# Tuning a nanobody against a Chloroflexota NUDIX protein

The surface this nanobody covers spans several strands and the loops and helices around them, mixing aromatic, aliphatic and charged side chains. It belongs to a NUDIX domain-containing protein from a Chloroflexota bacterium. All structures here are computer models, and the effects on binding are predicted from them, not measured.

Target sequence: MWVQVAANVAVERDDGLLLVKLNYGPRSGRWALPGGLVEDDETTEAAARRETEEETGLRVELDGLLTTWMRPGFPVLVVIYRGRIVGGDLKPAPEEASDVAFFPRAELPPLAELAWPSTAHGVDTWRAFETPRP

Starting nanobody: QVQLVESGGGLVQAGGSLRLSCAASGIISRINFEGWYRQAPGKERELVAGIRLDGGSTYYADSVKGRFTISRDNAKNTVYLQMNSLKPEDTAVYYCAASDNKSGLNEYWGQGTQVTVSS

Here is the predicted structure of the unmutated complex.
Amino acid sequence: MWVQVAANVAVERDDGLLLVKLNYGPRSGRWALPGGLVEDDETTEAAARRETEEETGLRVELDGLLTTWMRPGFPVLVVIYRGRIVGGDLKPAPEEASDVAFFPRAELPPLAELAWPSTAHGVDTWRAFETPRP
Amino acid sequence: QVQLVESGGGLVQAGGSLRLSCAASGIISRINFEGWYRQAPGKERELVAGIRLDGGSTYYADSVKGRFTISRDNAKNTVYLQMNSLKPEDTAVYYCAASDNKSGLNEYWGQGTQVTVSS
């Protein structure tokens, strides 16, 4: 099997999740997790940190793997980390995003506003770490 | 936006050859991968051959190695699949596909072209 690898980050702050609003491609105007393709000679962790800073201005540390996503017949493995902010200033990269925002857990965008199935999977997985209902 | 248009499918006898073409148009500077997939009735779609645009690396499924060749004409933005020594097992709809060079998650698909290999 031959696949490319994308590394994404669920960046958390105050029970909120960081999303970027895409300004390119067929899903322009929809929200995605920060991240992108892993480059040659780069680890998935390095790509996750690099892409998050490039897209959002935020430096992050990774707190472990959240989940992965793969669809049969599509040549990309998506690796999704949990992350926390360690520096930087929130600012959308104008070439890639029209907006960046933290969404409270209760106010996450609906499926129709999320860019890809991998985004939906990551968002749903992150939400499921919430406190169980009584 | 990227558009992919396939051609070259048809009916051929076992042992024969076909050449599939996939012409790409639109914002092709954002494409890093192109590939050929096939789907036979009752089976899942499988990657048959792929090519990366940023270095020309190629991939082939084991079932087609030595028989199929993927190539790209960069001037025409066209990817070819030369299929030699065709077998009835190669009968499928063949799809051209591409993915973007940033997220890898924007998918572009052609309409599919039928290849039928008679015994």

Numbering runs sequentially along each chain and does not follow an antibody scheme. At the start, the binder's CDR1 and CDR2 meet the target's N-terminus around W2, while CDR3 reaches target residues including L37, F74, W116 and a group of glutamates. Each variant is compared with the template, meaning the best design so far.

## 1. Position 30

Changing R to K at position 30, in CDR1, is expected to leave affinity about the same. The arginine rests against target Y24, whereas the lysine finds no lasting partner, and binder F33 loses touch with target P75. Neither contact seems to contribute much here. The template stays as it is.

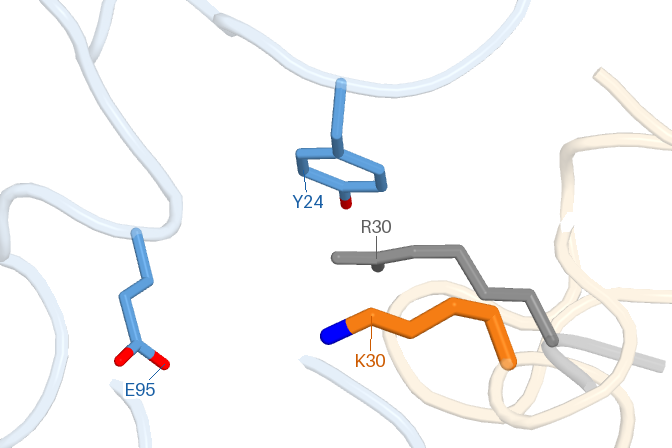
R to K at position 30 near target Y24 and E95, with the old side chain gray, the new one orange and target residues blue. Here and below, any dashes link polar atoms that lie close in one sampled model; the description keeps to bonds found in a majority of the models.

## 2. Positions 101 and 107

Two CDR3 mutations, N to S at position 101 and E to V at position 107, are together expected to enhance affinity. Position 101 only grazes target L37 either way. Binder V107 gives up the glutamate's salt bridge to target R71 but lies against both R71 and F74. Binder Y37 also reaches F74, and the backbone of binder L105 hydrogen-bonds to R71.

Nonpolar packing may suit this patch better than a charge pair, although the two mutations are not separated. This variant becomes the template.

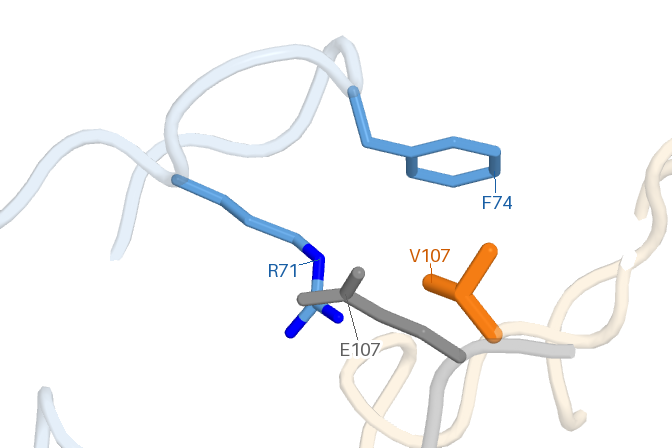
E to V at position 107, with target R71 and F74.

## 3. Position 102

Swapping K to R at position 102, in CDR3, is expected to reduce affinity. The lysine forms salt bridges with target E51, E55 and E96 and leans on Y24. Arginine keeps the backbone hydrogen bond to target L37, but trades E55 for E54 and loses much of the packing. Its broad guanidinium group probably fits this acidic site less well than a compact amine does. The template keeps K102.

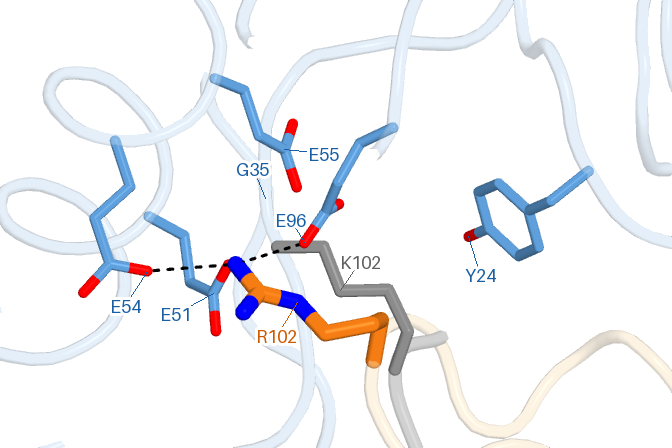
K to R at position 102 among target Y24, E51, E54, E55 and E96.

## 4. Positions 100 and 104

Combining D to W at position 100 with G to L at position 104 is expected to reduce affinity sharply. Both original CDR3 residues skim the target, D100 near its Y24 and L37, and G104 near its L37 and V76. The variant cannot be placed reliably, so there are no new contacts to read. Crowding from either larger side chain is plausible, and neither is kept.

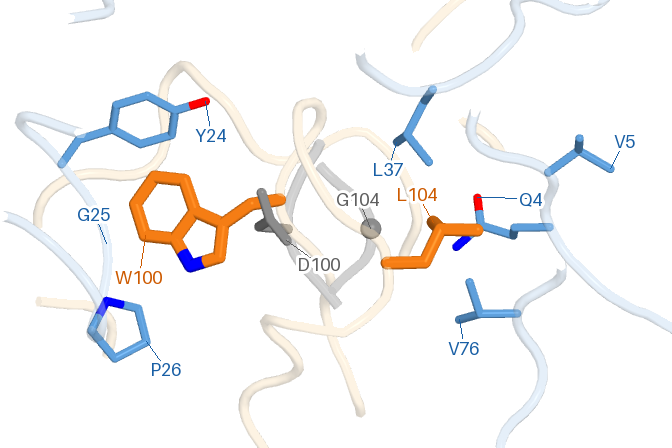
D to W at position 100 and G to L at position 104, with target residues including Y24, L37 and V76.

## 5. Position 103

On its own, S to L at position 103 is expected to reduce affinity greatly. This CDR3 serine sits against target W116, and with leucine the modelling settles on no dependable binding mode. The likely lesson is that an aromatic neighbour does not guarantee room for a bigger hydrophobic group. Serine stays.

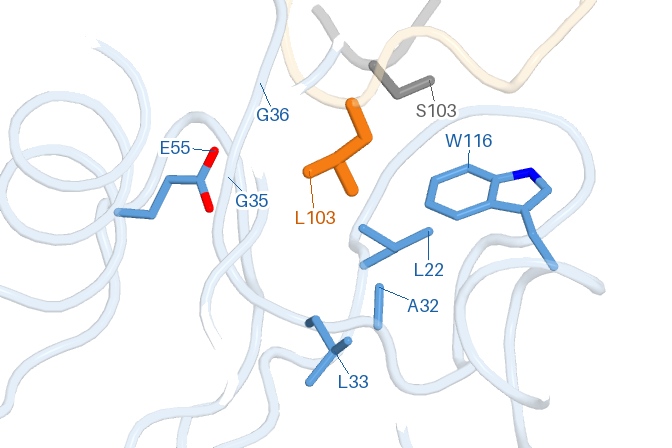
S to L at position 103, with target residues including G35, G36, E55 and W116.

## 6. Positions 32 and 50

Pairing N to S at position 32, in CDR1, with G to V at position 50, in CDR2, is expected to enhance affinity. Serine preserves the hydrogen bond to target Q4 with a shorter side chain, and valine meets target W2, which glycine hardly reaches. Binder F33 regains target P75 and binder Y59 bonds to the backbone of target M1, though binder Y37 leaves target F74.

A closer fit around the target's N-terminus may explain the gain. Both mutations enter the template.

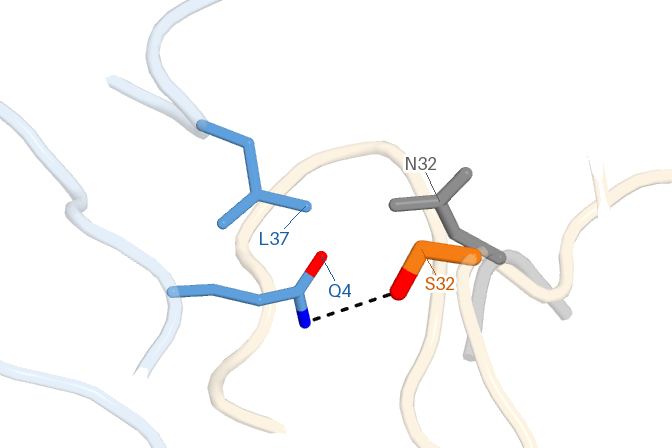
N to S at position 32, with target Q4 and L37.

## 7. Positions 31, 32, 99 and 107

This variant carries I to L at position 31, S to N at position 32, S to L at position 99 and V to I at position 107, and is expected to reduce affinity substantially. In CDR1, position 31 stays off the target, while N32 lies against target L37 without serine's bond to Q4. In CDR3, L99 touches target Q4 and V76, and I107 holds target F74 but not P75.

The missing hydrogen bond is a reasonable suspect, but no mutation is isolated. The template is unchanged.

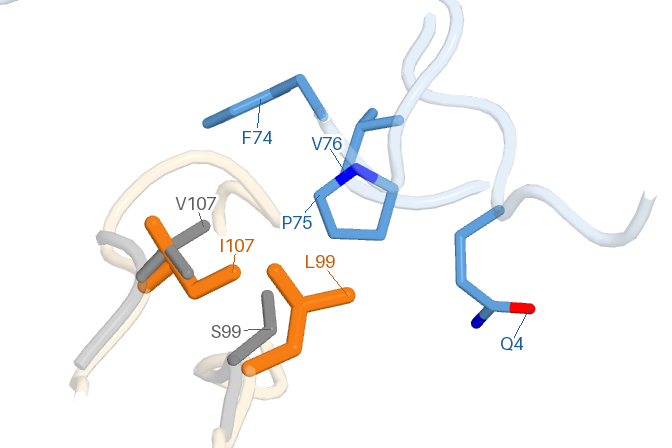
V to I at position 107 and S to L at position 99, with target Q4, F74, P75 and V76.

## 8. Positions 34, 50, 54 and 99

Taken together, E to V at position 34, V to G at position 50, D to G at position 54 and S to L at position 99 are expected to enhance affinity. Binder L99 now settles against target F74, as does framework Y37, which also bonds to the backbone of target G73. Removing D54 from CDR2 takes a negative charge away from target D40. Position 50 gives up target W2 while binder S57 picks it up, and CDR1 position 34 has no persistent contact in either form.

Better coverage of F74 and less repulsion could both contribute. All four mutations are carried forward, including a leucine that also appears in variant 7, so a poor combination need not condemn each of its parts.

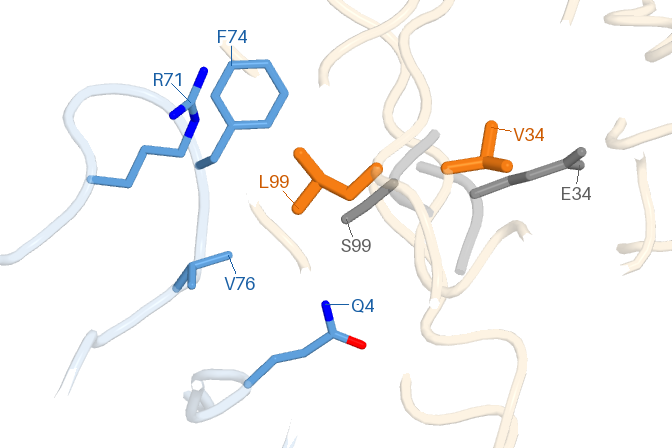
S to L at position 99 and E to V at position 34, with target Q4, R71, F74 and V76.

## 9. Positions 99 and 102

Mutating L to Q at position 99 and K to N at position 102 is expected to reduce affinity markedly. Glutamine exchanges packing against target F74 for a hydrogen bond to the backbone of P75. Asparagine bonds to target E55 but lacks lysine's salt bridge to E96 and its backbone pairing with L37. The nanobody also shifts on the target. The new hydrogen bonds apparently cannot replace the lost charge and nonpolar contact, and the template stands.

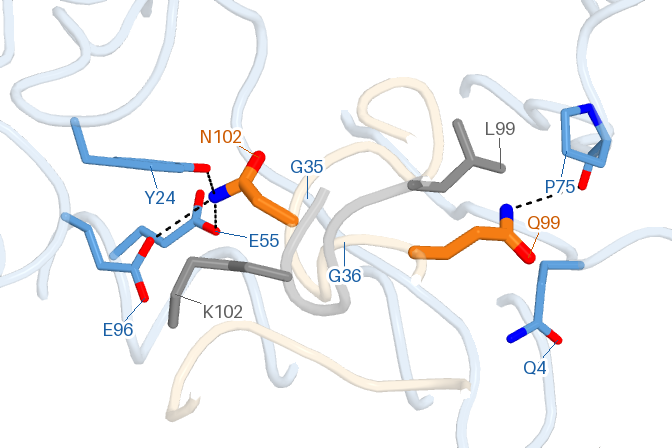
K to N at position 102 and L to Q at position 99, with target residues including Y24, E55, P75 and E96.

## 10. Position 32

The single mutation S to Q at position 32 is expected to reduce affinity by a wide margin. Glutamine loses the hydrogen bond to target Q4 and merely brushes L37 and E39. Binder F33 moves from target P75 to Q4, and binder Y37 loses its bond to target G73. The longer side chain seems to unsettle the wider interface, despite new contacts from binder R30. S32 is retained.

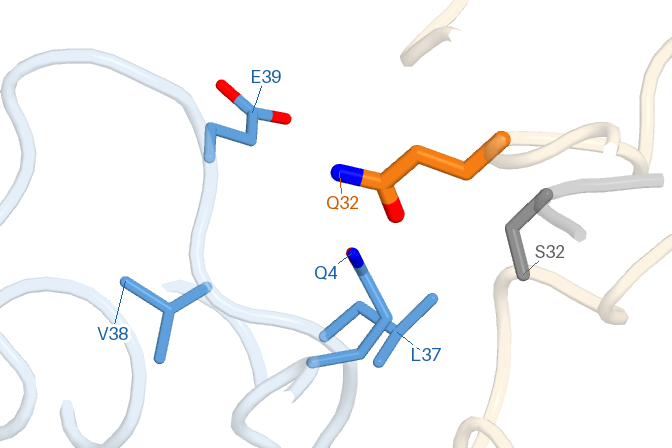
S to Q at position 32, with target Q4, L37, V38 and E39.

## 11. Position 30

Trimming R to A at position 30 is expected to have little effect on affinity. Neither residue engages the target consistently in this template. Along with variant 1, this suggests a tolerant position. The template keeps its arginine.

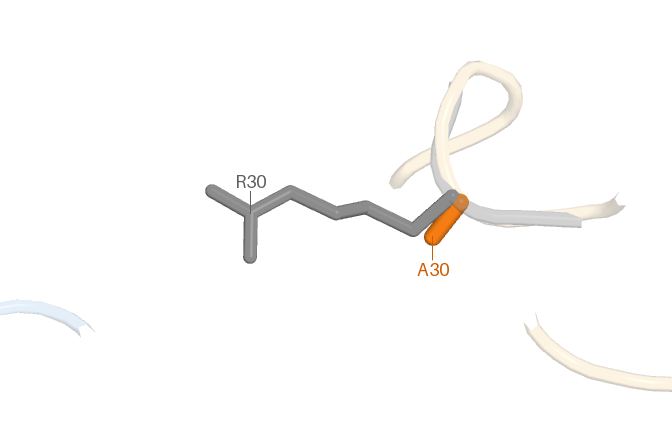
R to A at position 30, with no target residue close enough to be drawn.

## 12. Positions 52 and 105

A variant with R to S at position 52 and L to V at position 105 is expected to reduce affinity severely. In the template, CDR2 residue R52 lies along target W2 and forms a salt bridge with D40, while CDR3 residue L105 meets target W116 through packing and a backbone hydrogen bond. No trustworthy complex emerges for the variant, so the cost cannot be divided between the two shortened side chains. Both mutations are dropped.

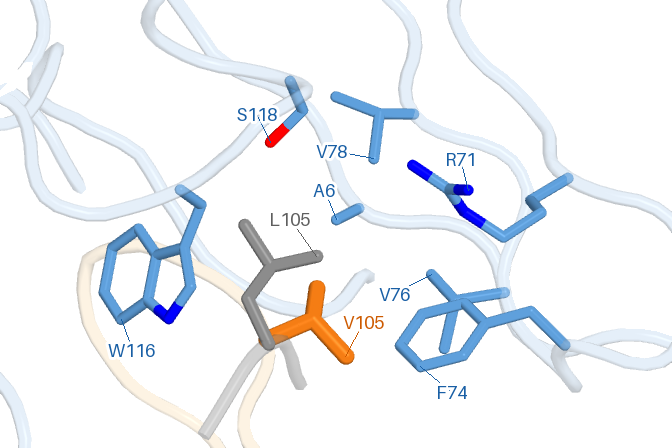
L to V at position 105, with target residues including R71, V76, V78 and W116.

## 13. Positions 57 and 104

Introducing S to T at position 57 and G to V at position 104 is expected to reduce affinity strongly. Threonine loses serine's contact with target W2. Valine adds contacts with target A6, L37 and V76, yet the hydrogen bonds from binder S32 and Y37 disappear.

As in variant 4, bulk at position 104 may push the binder out of register, though each case includes a second mutation. The template remains in place.

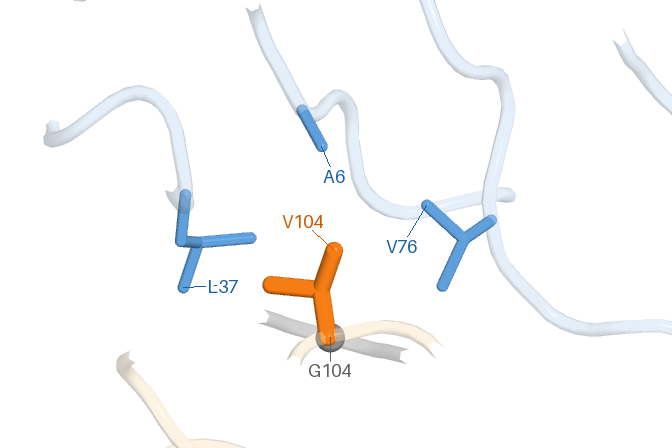
G to V at position 104, with target A6, L37 and V76.

## 14. Positions 28, 32, 54 and 106

The set of I to T at position 28, S to N at position 32, G to D at position 54 and N to D at position 106 is expected to reduce affinity considerably. Position 28 remains out of contact. Binder D106 keeps its hold on target P26 and W116 and adds a salt bridge to R27. However, binder N32 again lacks the bond to target Q4, D54 again sits near the like charge of target D40, and binder Y37 leaves target G73 and F74.

These losses probably outweigh anything the salt bridge offers. None of the mutations is adopted.

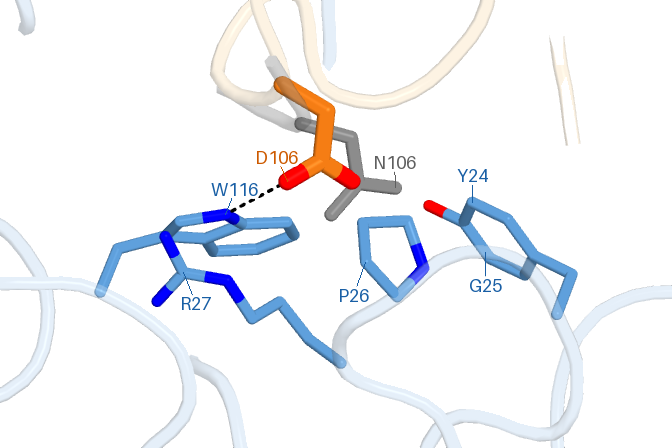
N to D at position 106, with target Y24, G25, P26, R27 and W116.

## 15. Positions 59 and 105

Changing Y to R at position 59 along with L to V at position 105 is expected to reduce affinity. In CDR2, tyrosine touches target M1, while arginine also reaches W2 and P75 and bonds to the W2 backbone. Binder V105 still touches target W116 but loses its backbone hydrogen bond there. Since variant 12 shares this valine, it is the likelier cause, though it is never tested alone. The template is retained.

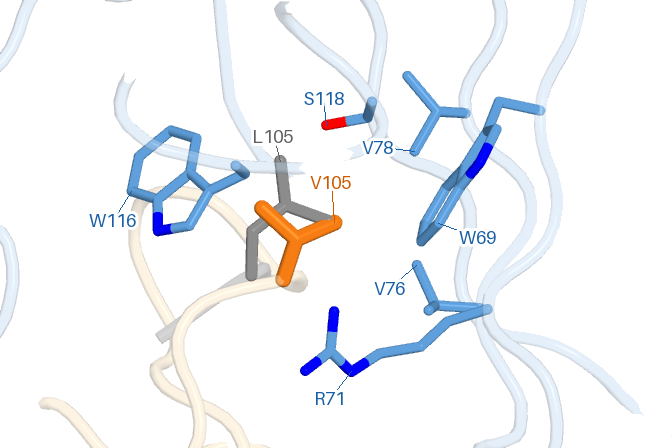
L to V at position 105, with target residues including W69, V76, V78 and W116.

## 16. Position 57

Going from S to N at position 57, in CDR2, is expected to enhance affinity. Both residues lie against target W2 and nothing else changes, so the contacts do not explain the gain. The amide may simply cover the indole ring better. N57 joins the template.

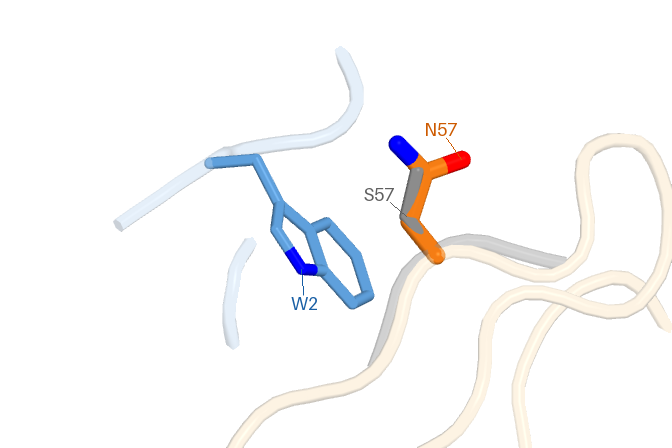
S to N at position 57, with target W2.

## 17. Positions 33, 52, 59 and 101

Making F to M at position 33, R to G at position 52, Y to S at position 59 and S to D at position 101 is expected to reduce affinity steeply. Methionine maintains contact with target W2 and P75 and adds Q4, while position 101 still only skims target L37. Binder G52 and S59 scarcely reach W2, and both the salt bridge to target D40 and the backbone bond from binder T58 to W2 vanish. Uncovering that tryptophan is a plausible cause, and the mutations are discarded.

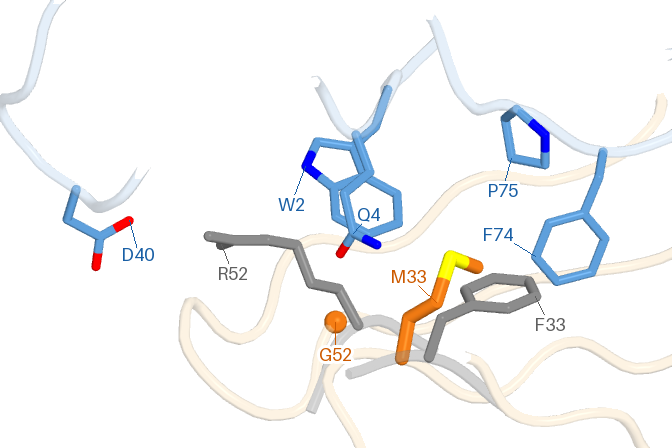
F to M at position 33 and R to G at position 52, with target W2, Q4, D40, F74 and P75.

## The resulting design and the target's preferences

The best design overall is variant 16: QVQLVESGGGLVQAGGSLRLSCAASGIISRISFVGWYRQAPGKERELVAGIRLGGGNTYYADSVKGRFTISRDNAKNTVYLQMNSLKPEDTAVYYCAALDSKSGLNVYWGQGTQVTVSS

It differs from the start by carrying S32, V34, G54, N57, L99, S101 and V107, which together are expected to enhance affinity greatly. Its interface is modelled with confidence.

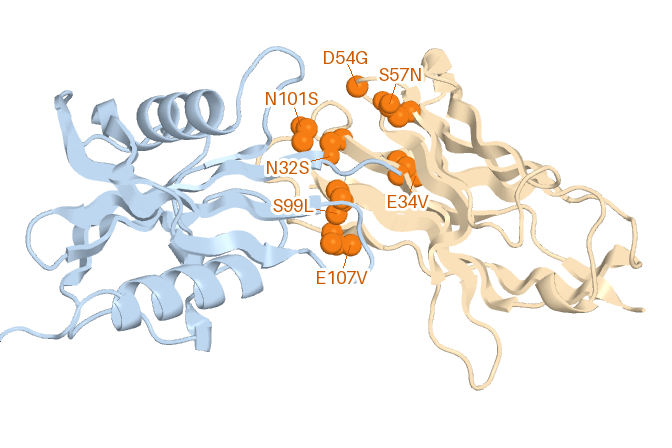
The final complex, with the target pale blue, the binder pale orange and side chains that differ from the start as orange spheres.

The predictions favor a binder that surrounds the target's aromatic residues. Target W2 is enclosed by binder F33, R52, N57 and Y59, with a backbone bond from T58. Target F74 suits nonpolar company from binder A97, L99 and V107, supported by framework Y37 and W109. Target W116 is met by binder S103, L105 and N106.

Among polar contacts, the models prefer lysine at position 102 for the target's glutamate cluster, even over arginine, and a short serine at position 32 to bond with target Q4. Near target D40, they favor a positive residue at position 52 and no negative charge at position 54, while position 30 appears forgiving.

The clearest things to avoid, each predicted from a single mutation, are glutamine at position 32, arginine at position 102 and leucine at position 103. Combined mutations also argue, less directly, against adding bulk at position 104, shortening L105 or stripping away the large side chains around target W2.